The binder covered a surface of a bacterial PEP-CTERM protein-sorting domain-containing protein that consisted mostly of loops, together with a little helix and some strand. Exposed aliphatic and aromatic side chains lay there among acidic residues and a pair of arginines. The binder, a miniprotein of 73 residues, met this surface with two helices and the loop between them. Nothing was tested at the bench: all structures and effects on binding were computational predictions.

The target sequence was: MNRKQVLSTLSGLLLSFVSHATIIDFNELANGEIVNGQYQLSHGVSIDATNLRLGQNNLAVAFDTSLINTQDPDLESPFSNINQPSLGIANPGNVLIIHENPNSCNDFICSNPDDEGRRPAGYFTINFSSAVLLESIDFFDIELAENGYTPQNAIHLFDAQNNEIFPADFYTPHTGGDNTWDRLNFDVAEVSSLRIHLNGSGAIDNIKFSVPEPGSIALFGLAVFGLVARRLK

The starting binder sequence was: NVPAIFALLMQKGQEYLEVFRAAGLDPDNKDDDVDDMPPEQEGDKRQLKAMEKEISQIFHELQRAKAAARAAQ

In silico complex, binder last:
């Protein structure tokens, strides 16, 4: 392997060490399944919801958008992206909702999943067992009347000491209402938890994040790069 | 320019809520939904949807400007 091939190979190897995004898309869950710790072992993620409407349960629930004649036809696939048309039509499978139907659930599953339409509806809380680079989240079925860029539709990111990262920077996007979707890009490092407020009906999906490589892998890459740079001198 | 884009977003949001209320809708009522407006209000619905699109373009411009500001830190 000549010096140019070594530098090209090492550059490709270093790029591989930097980029391992993970997506939680809920698609392995059942329609109506209560979401809490299912991703804790596999992804280091726990999820819950708070429903701010009096008399409701505090449940984050998977909703199968591929079904027809559901309790919420506004959340049935397909979804149009009016705001970023190049992202195209979405058929997301399952999405995550703040559940509104309190009498339909056992400990594991709700038989009639339906998203909370009250204004404000509530919030999701997402906790990472270790700090991540939060990349993006997809949002579904959000009207502008539900999205006033206020505390009721704010997104809060927190570090490991529970300090807010870039406070007042993030809000749920309005997607265009019924059967619409949009993507919010964060690209924020050192996120240990987040809270996503919904000021009405809506859902989230495709929580995309990456776990930083261990420092030993980063130091190994720097050591190999330093050895190559020294030989080229 | 993040402060200027945010100020524009808030201004357009207030204008939207004024038109929303003028159409007889209450932003605090979960049953008041632009997509459900009756046929006799088609003009109001069209205006509100056009404002929503404009506000979304400003929102995404703001998100891009904020992302650029964070990258420059």

Each mutant was built on and compared with the reference, the best design up to that point. The first changed D to S at position 33 in the binder loop, where the aspartate had rested against target E143, close also to target D74 and D178. The edit was predicted to boost binding and entered the reference. Serine only grazed target R119 and E143, while the backbone of binder V34 gained a hydrogen bond to E143. Removing a negative charge from this acidic neighbourhood probably relieved repulsion.

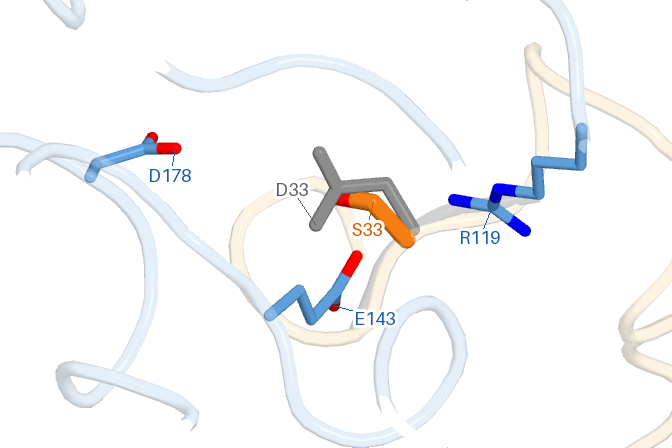
D to S at binder position 33, with the old side chain in gray, the new one in orange, and target R119, E143 and D178 in blue. The close-ups each come from a single predicted structure, whose polar contacts are dashed; the text follows the consensus of the predictions, so the two can differ.

F to I at position 20 replaced a ring on the first helix that lay against target A145. This mutant underperformed in silico and was set aside. Isoleucine made no lasting contact with the target, presumably because it lacked the ring's reach.

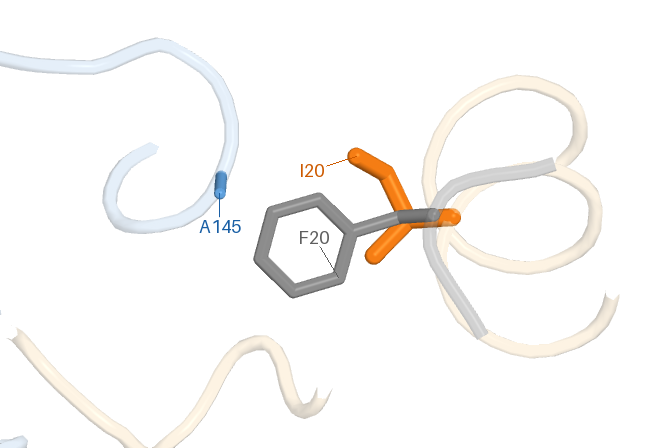
F to I at binder position 20, beside target A145.

Two loop edits came together, K to D at position 30 and V to I at position 34. The lysine had leaned on target G117 and R118, and the valine had touched target E143 and hydrogen-bonded to it through the backbone. The predicted effect was negative, and neither edit was kept. Aspartate retained only R118, and isoleucine brushed E143 without the hydrogen bond. Either loss could have loosened the loop.

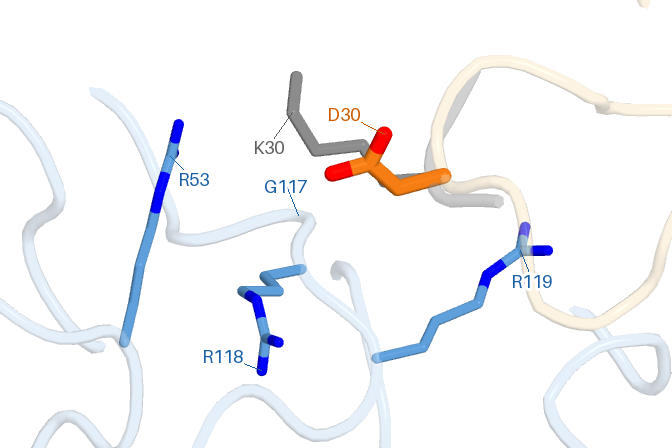
K to D at binder position 30, with target R53, G117, R118 and R119.

Near the end of the second helix, R to K at position 70 replaced an arginine that lay against target F166 and F170 and formed a salt bridge with D169. The mutant scored far below the reference and was dropped. It could not be placed on the target with confidence, so its contacts were unknown. Positive charge alone was apparently insufficient; arginine's flat guanidinium group may have suited a site combining aromatic rings with a carboxylate.

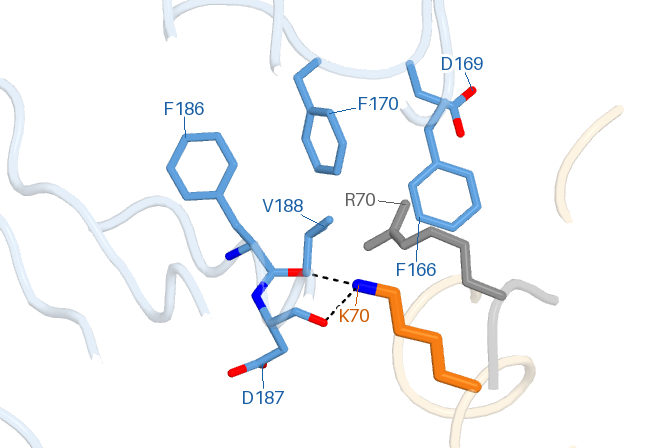
R to K at binder position 70, with target F166, D169, F170 and F186 among the residues drawn.

F to H at position 6 altered a first-helix residue with no persistent target contact. The edit was predicted to be helpful and was carried forward. Histidine found no stable partner either. Binder E52 no longer sat close to the like-charged target E143, but the contacts offered no direct explanation for the gain.

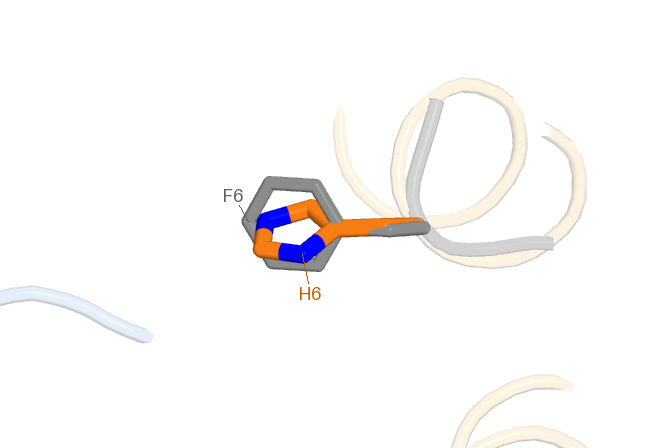
F to H at binder position 6, with no target residue near enough to draw.

The next mutant combined Y to L at position 16 with Q to L at position 63. The tyrosine, on the first helix, had touched target L144, and the glutamine, on the second, target L184. Together the edits were predicted to diminish binding sharply, leaving the reference unchanged. Both leucines kept those partners, but binder F59 lost target L184, and hydrogen bonds disappeared from binder S33 to target E143 and from binder K66 to the backbone of target D169. The new shapes may have shifted the binder's seating, although neither edit could be singled out.

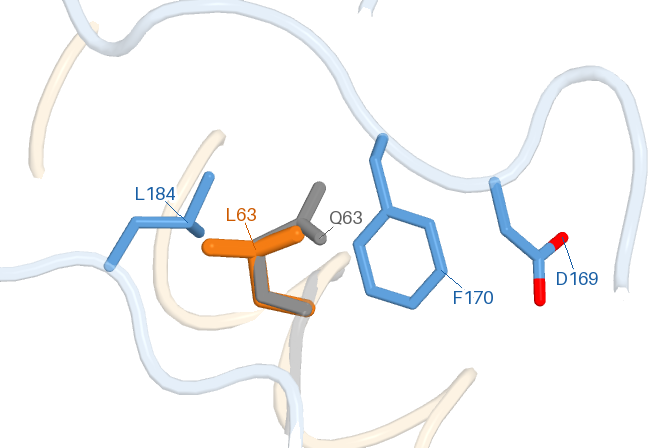
Q to L at binder position 63, with target D169, F170 and L184.

In the middle of the second helix, S to N at position 56 was paired with F to N at position 59. The serine had hydrogen-bonded to target N83 and touched H174, while the phenylalanine sat among target Y149, Y171, P173 and L184. The predicted effect was strongly negative, and the pair was discarded. Binder N56 formed hydrogen bonds to both N83 and H174, but N59 offered only a hydrogen bond to Y149. The added polar bonds probably could not repay the loss of a ring covering that hydrophobic patch.

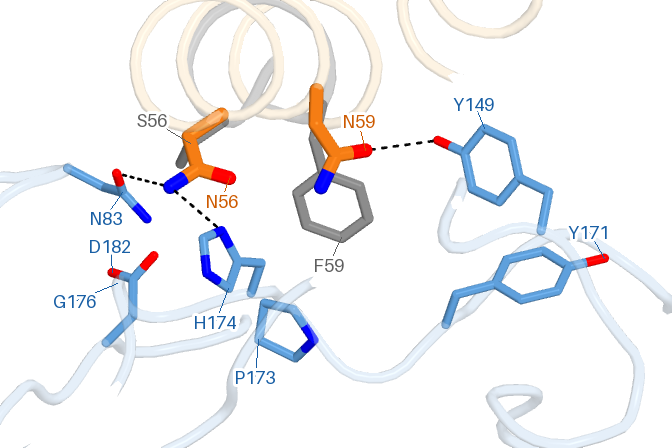
S to N at binder position 56 and F to N at position 59, with target residues including N83, Y149, Y171, P173 and H174.

K to L at position 30 was tried with Q to E at position 73. The lysine had contacted target G117 and R118, and the terminal glutamine had scarcely reached target F166. This mutant underperformed badly in silico and was not retained. Both new residues made the same contacts as the old, leaving the result unexplained. The edits did make the binder more negative, a possible liability against a surface rich in acids.

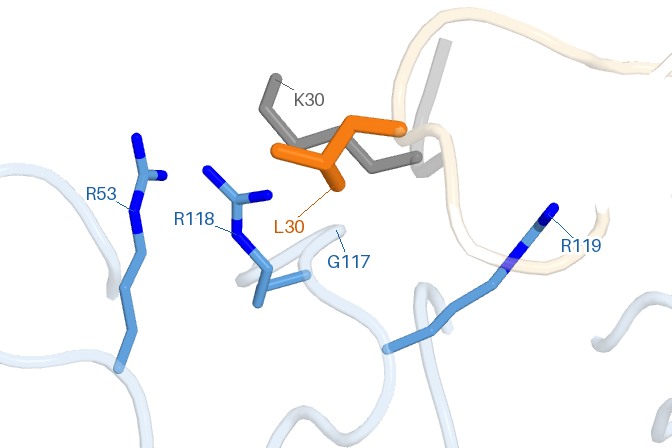
K to L at binder position 30, with target R53, G117, R118 and R119.

Y to E at position 16 changed only the tyrosine resting on target L144. It was predicted to be harmful, so tyrosine stayed. Glutamate still touched L144, but binder S33 lost its hydrogen bond to target E143, as it had in the mutant with leucine at position 16. The aromatic ring may therefore have both covered L144 and helped position the binder loop.

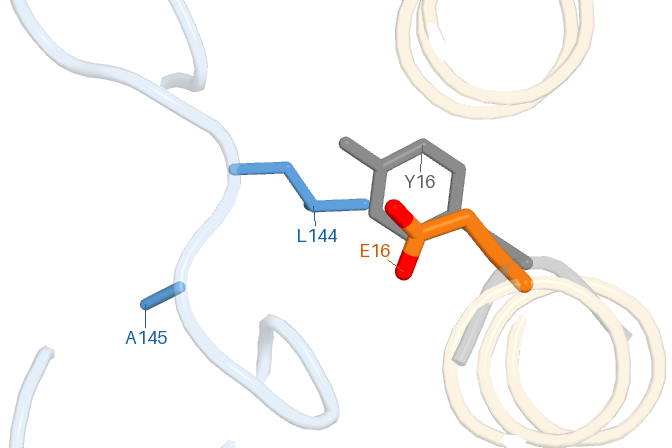
Y to E at binder position 16, beside target L144 and A145.

Another mutant joined S to L at position 56 with F to M at position 59, replacing the serine beside target N83 and H174 and the ring among target Y149, Y171, P173 and L184. It scored far below the reference, which stood. Leucine kept the serine's neighbours without its hydrogen bond, and methionine reached only Y149 and H174. Binder F20 and E52 also parted from target A145 and L144, respectively. Hydrophobicity alone seemed a poor substitute for the ring's shape, though the edit at position 56 may have contributed.

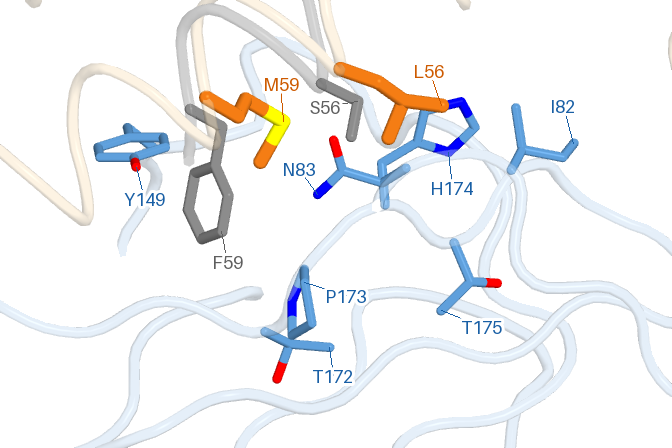
F to M at binder position 59 and S to L at position 56, with target residues including N83, Y149, P173 and H174.

R to S at position 70 shortened the side chain that engaged target F166, F170 and D169. The edit was predicted to be very harmful and was rejected. Serine held no stable contact, and distant hydrogen bonds from binder D35 and K49 to the backbones of target D178 and G176 were lost. Together with the lysine result, this suggested that arginine anchored the orientation of the whole binder.

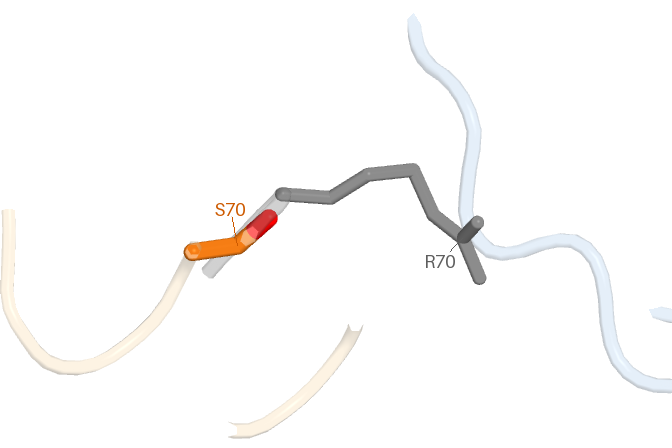
R to S at binder position 70, with the old binder superposed on the new pose and no target residue near enough to draw.

H to F at position 6 restored the starting residue, alongside E to D at position 42 in the second helix. Neither outgoing residue had touched the target consistently. The combination was predicted to diminish binding and was not adopted. The replacements likewise lacked stable contacts, so the interface gave no reason, but the direction agreed with the earlier preference for histidine.

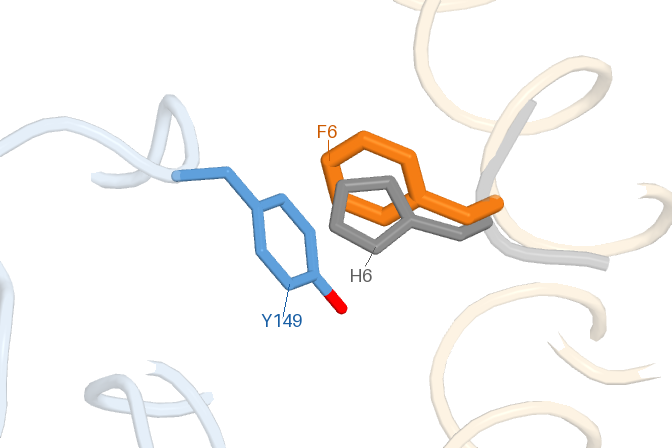
H to F at binder position 6, with target Y149.

On the second helix, I to V at position 55 accompanied Q to M at position 63. The isoleucine had lain against target L144 and Y149, and the glutamine against target L184. This mutant outperformed the reference in silico and replaced it. Valine touched target L144 and H174, and methionine stayed on L184. Binder Y16 gained target A145, while binder K66 traded a hydrogen bond to the backbone of target D169 for a salt bridge. Flexible, nonpolar methionine may have fitted L184 better than polar glutamine or branched leucine, but its contribution was never isolated.

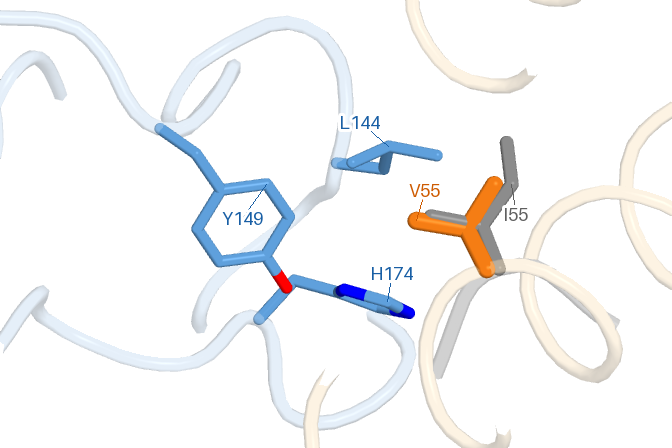
I to V at binder position 55, with target L144, Y149 and H174.

H to E at position 6 was combined with F to R at position 20. In this reference the histidine just skimmed target Y171, and the phenylalanine rested on target A145. The predicted effect was large and negative, and both edits were dropped. Glutamate had no regular partner. Arginine kept A145 and formed a salt bridge with target E143, but approached target R119, which lost its hydrogen bonds to the backbones of binder N29 and D32. Repulsion between the arginines plausibly disturbed the loop's hold, although the glutamate could also have mattered.

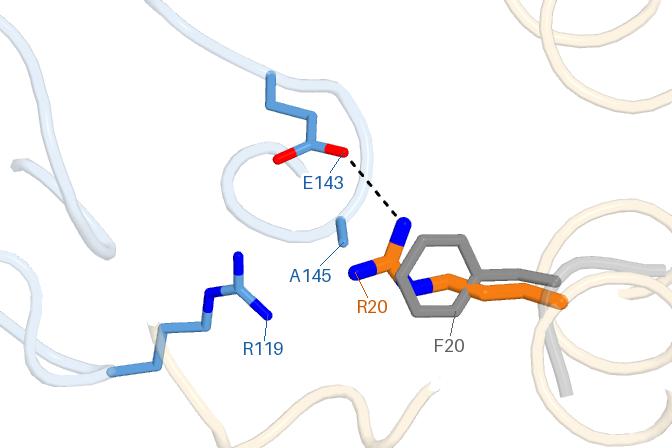
F to R at binder position 20, with target R119, E143 and A145.

G to T at position 13, on the first helix, came with K to V at position 53, on the second. The glycine had made no sustained contact, and the lysine only lightly touched target I82 and N83. The mutant scored above the reference and took its place. Threonine settled against target G148 and valine against I82. Either compact side chain, or both, probably improved a loose fit.

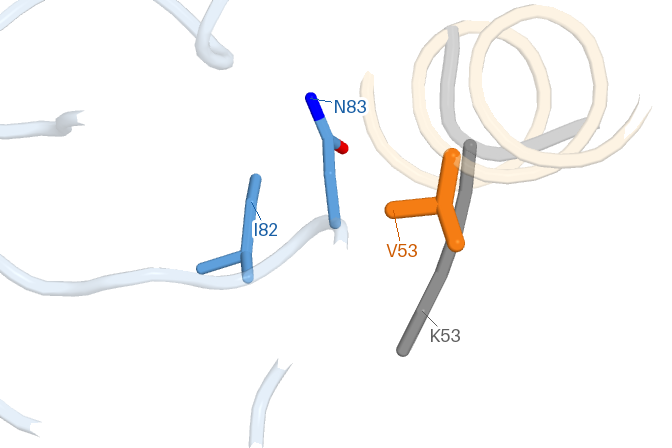
K to V at binder position 53, beside target I82 and N83.

That mutant was the best design overall. Carrying H6, T13, S33, V53, V55 and M63, it scored far above the start, and its interface was predicted with confidence.

Its sequence was: NVPAIHALLMQKTQEYLEVFRAAGLDPDNKDDSVDDMPPEQEGDKRQLKAMEVEVSQIFHELMRAKAAARAAQ

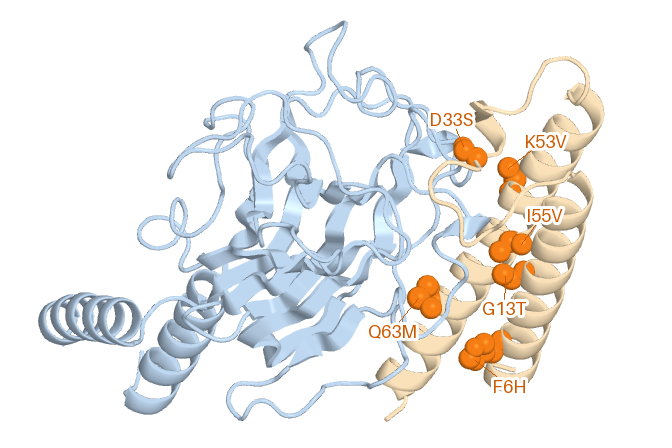
The whole final complex, with the target in pale blue, the binder in pale orange, and side chains that differ from the start as orange spheres.

Overall, the predictions favored a second helix with arginine at position 70 against target F166, F170 and D169, and phenylalanine at position 59 among target Y149, Y171, P173 and L184, next to a small hydrogen-bonding residue at position 56. On the first helix, they favored aromatic rings at positions 16 and 20 over target L144 and A145 and, for unclear reasons, histidine at position 6. The preferred loop offered backbone hydrogen bonds to target R119 and E143, with neutral serine at position 33 and lysine at position 30. Compact side chains at positions 13, 53 and 55 and methionine at position 63 completed the fit, although these preferences, like those at positions 30, 56 and 59, rested on paired edits. The predictions disfavored replacing binder R70 even with lysine, giving up the interface rings, placing an acid beside target E143, or bringing a positive side chain at position 20 close to target R119.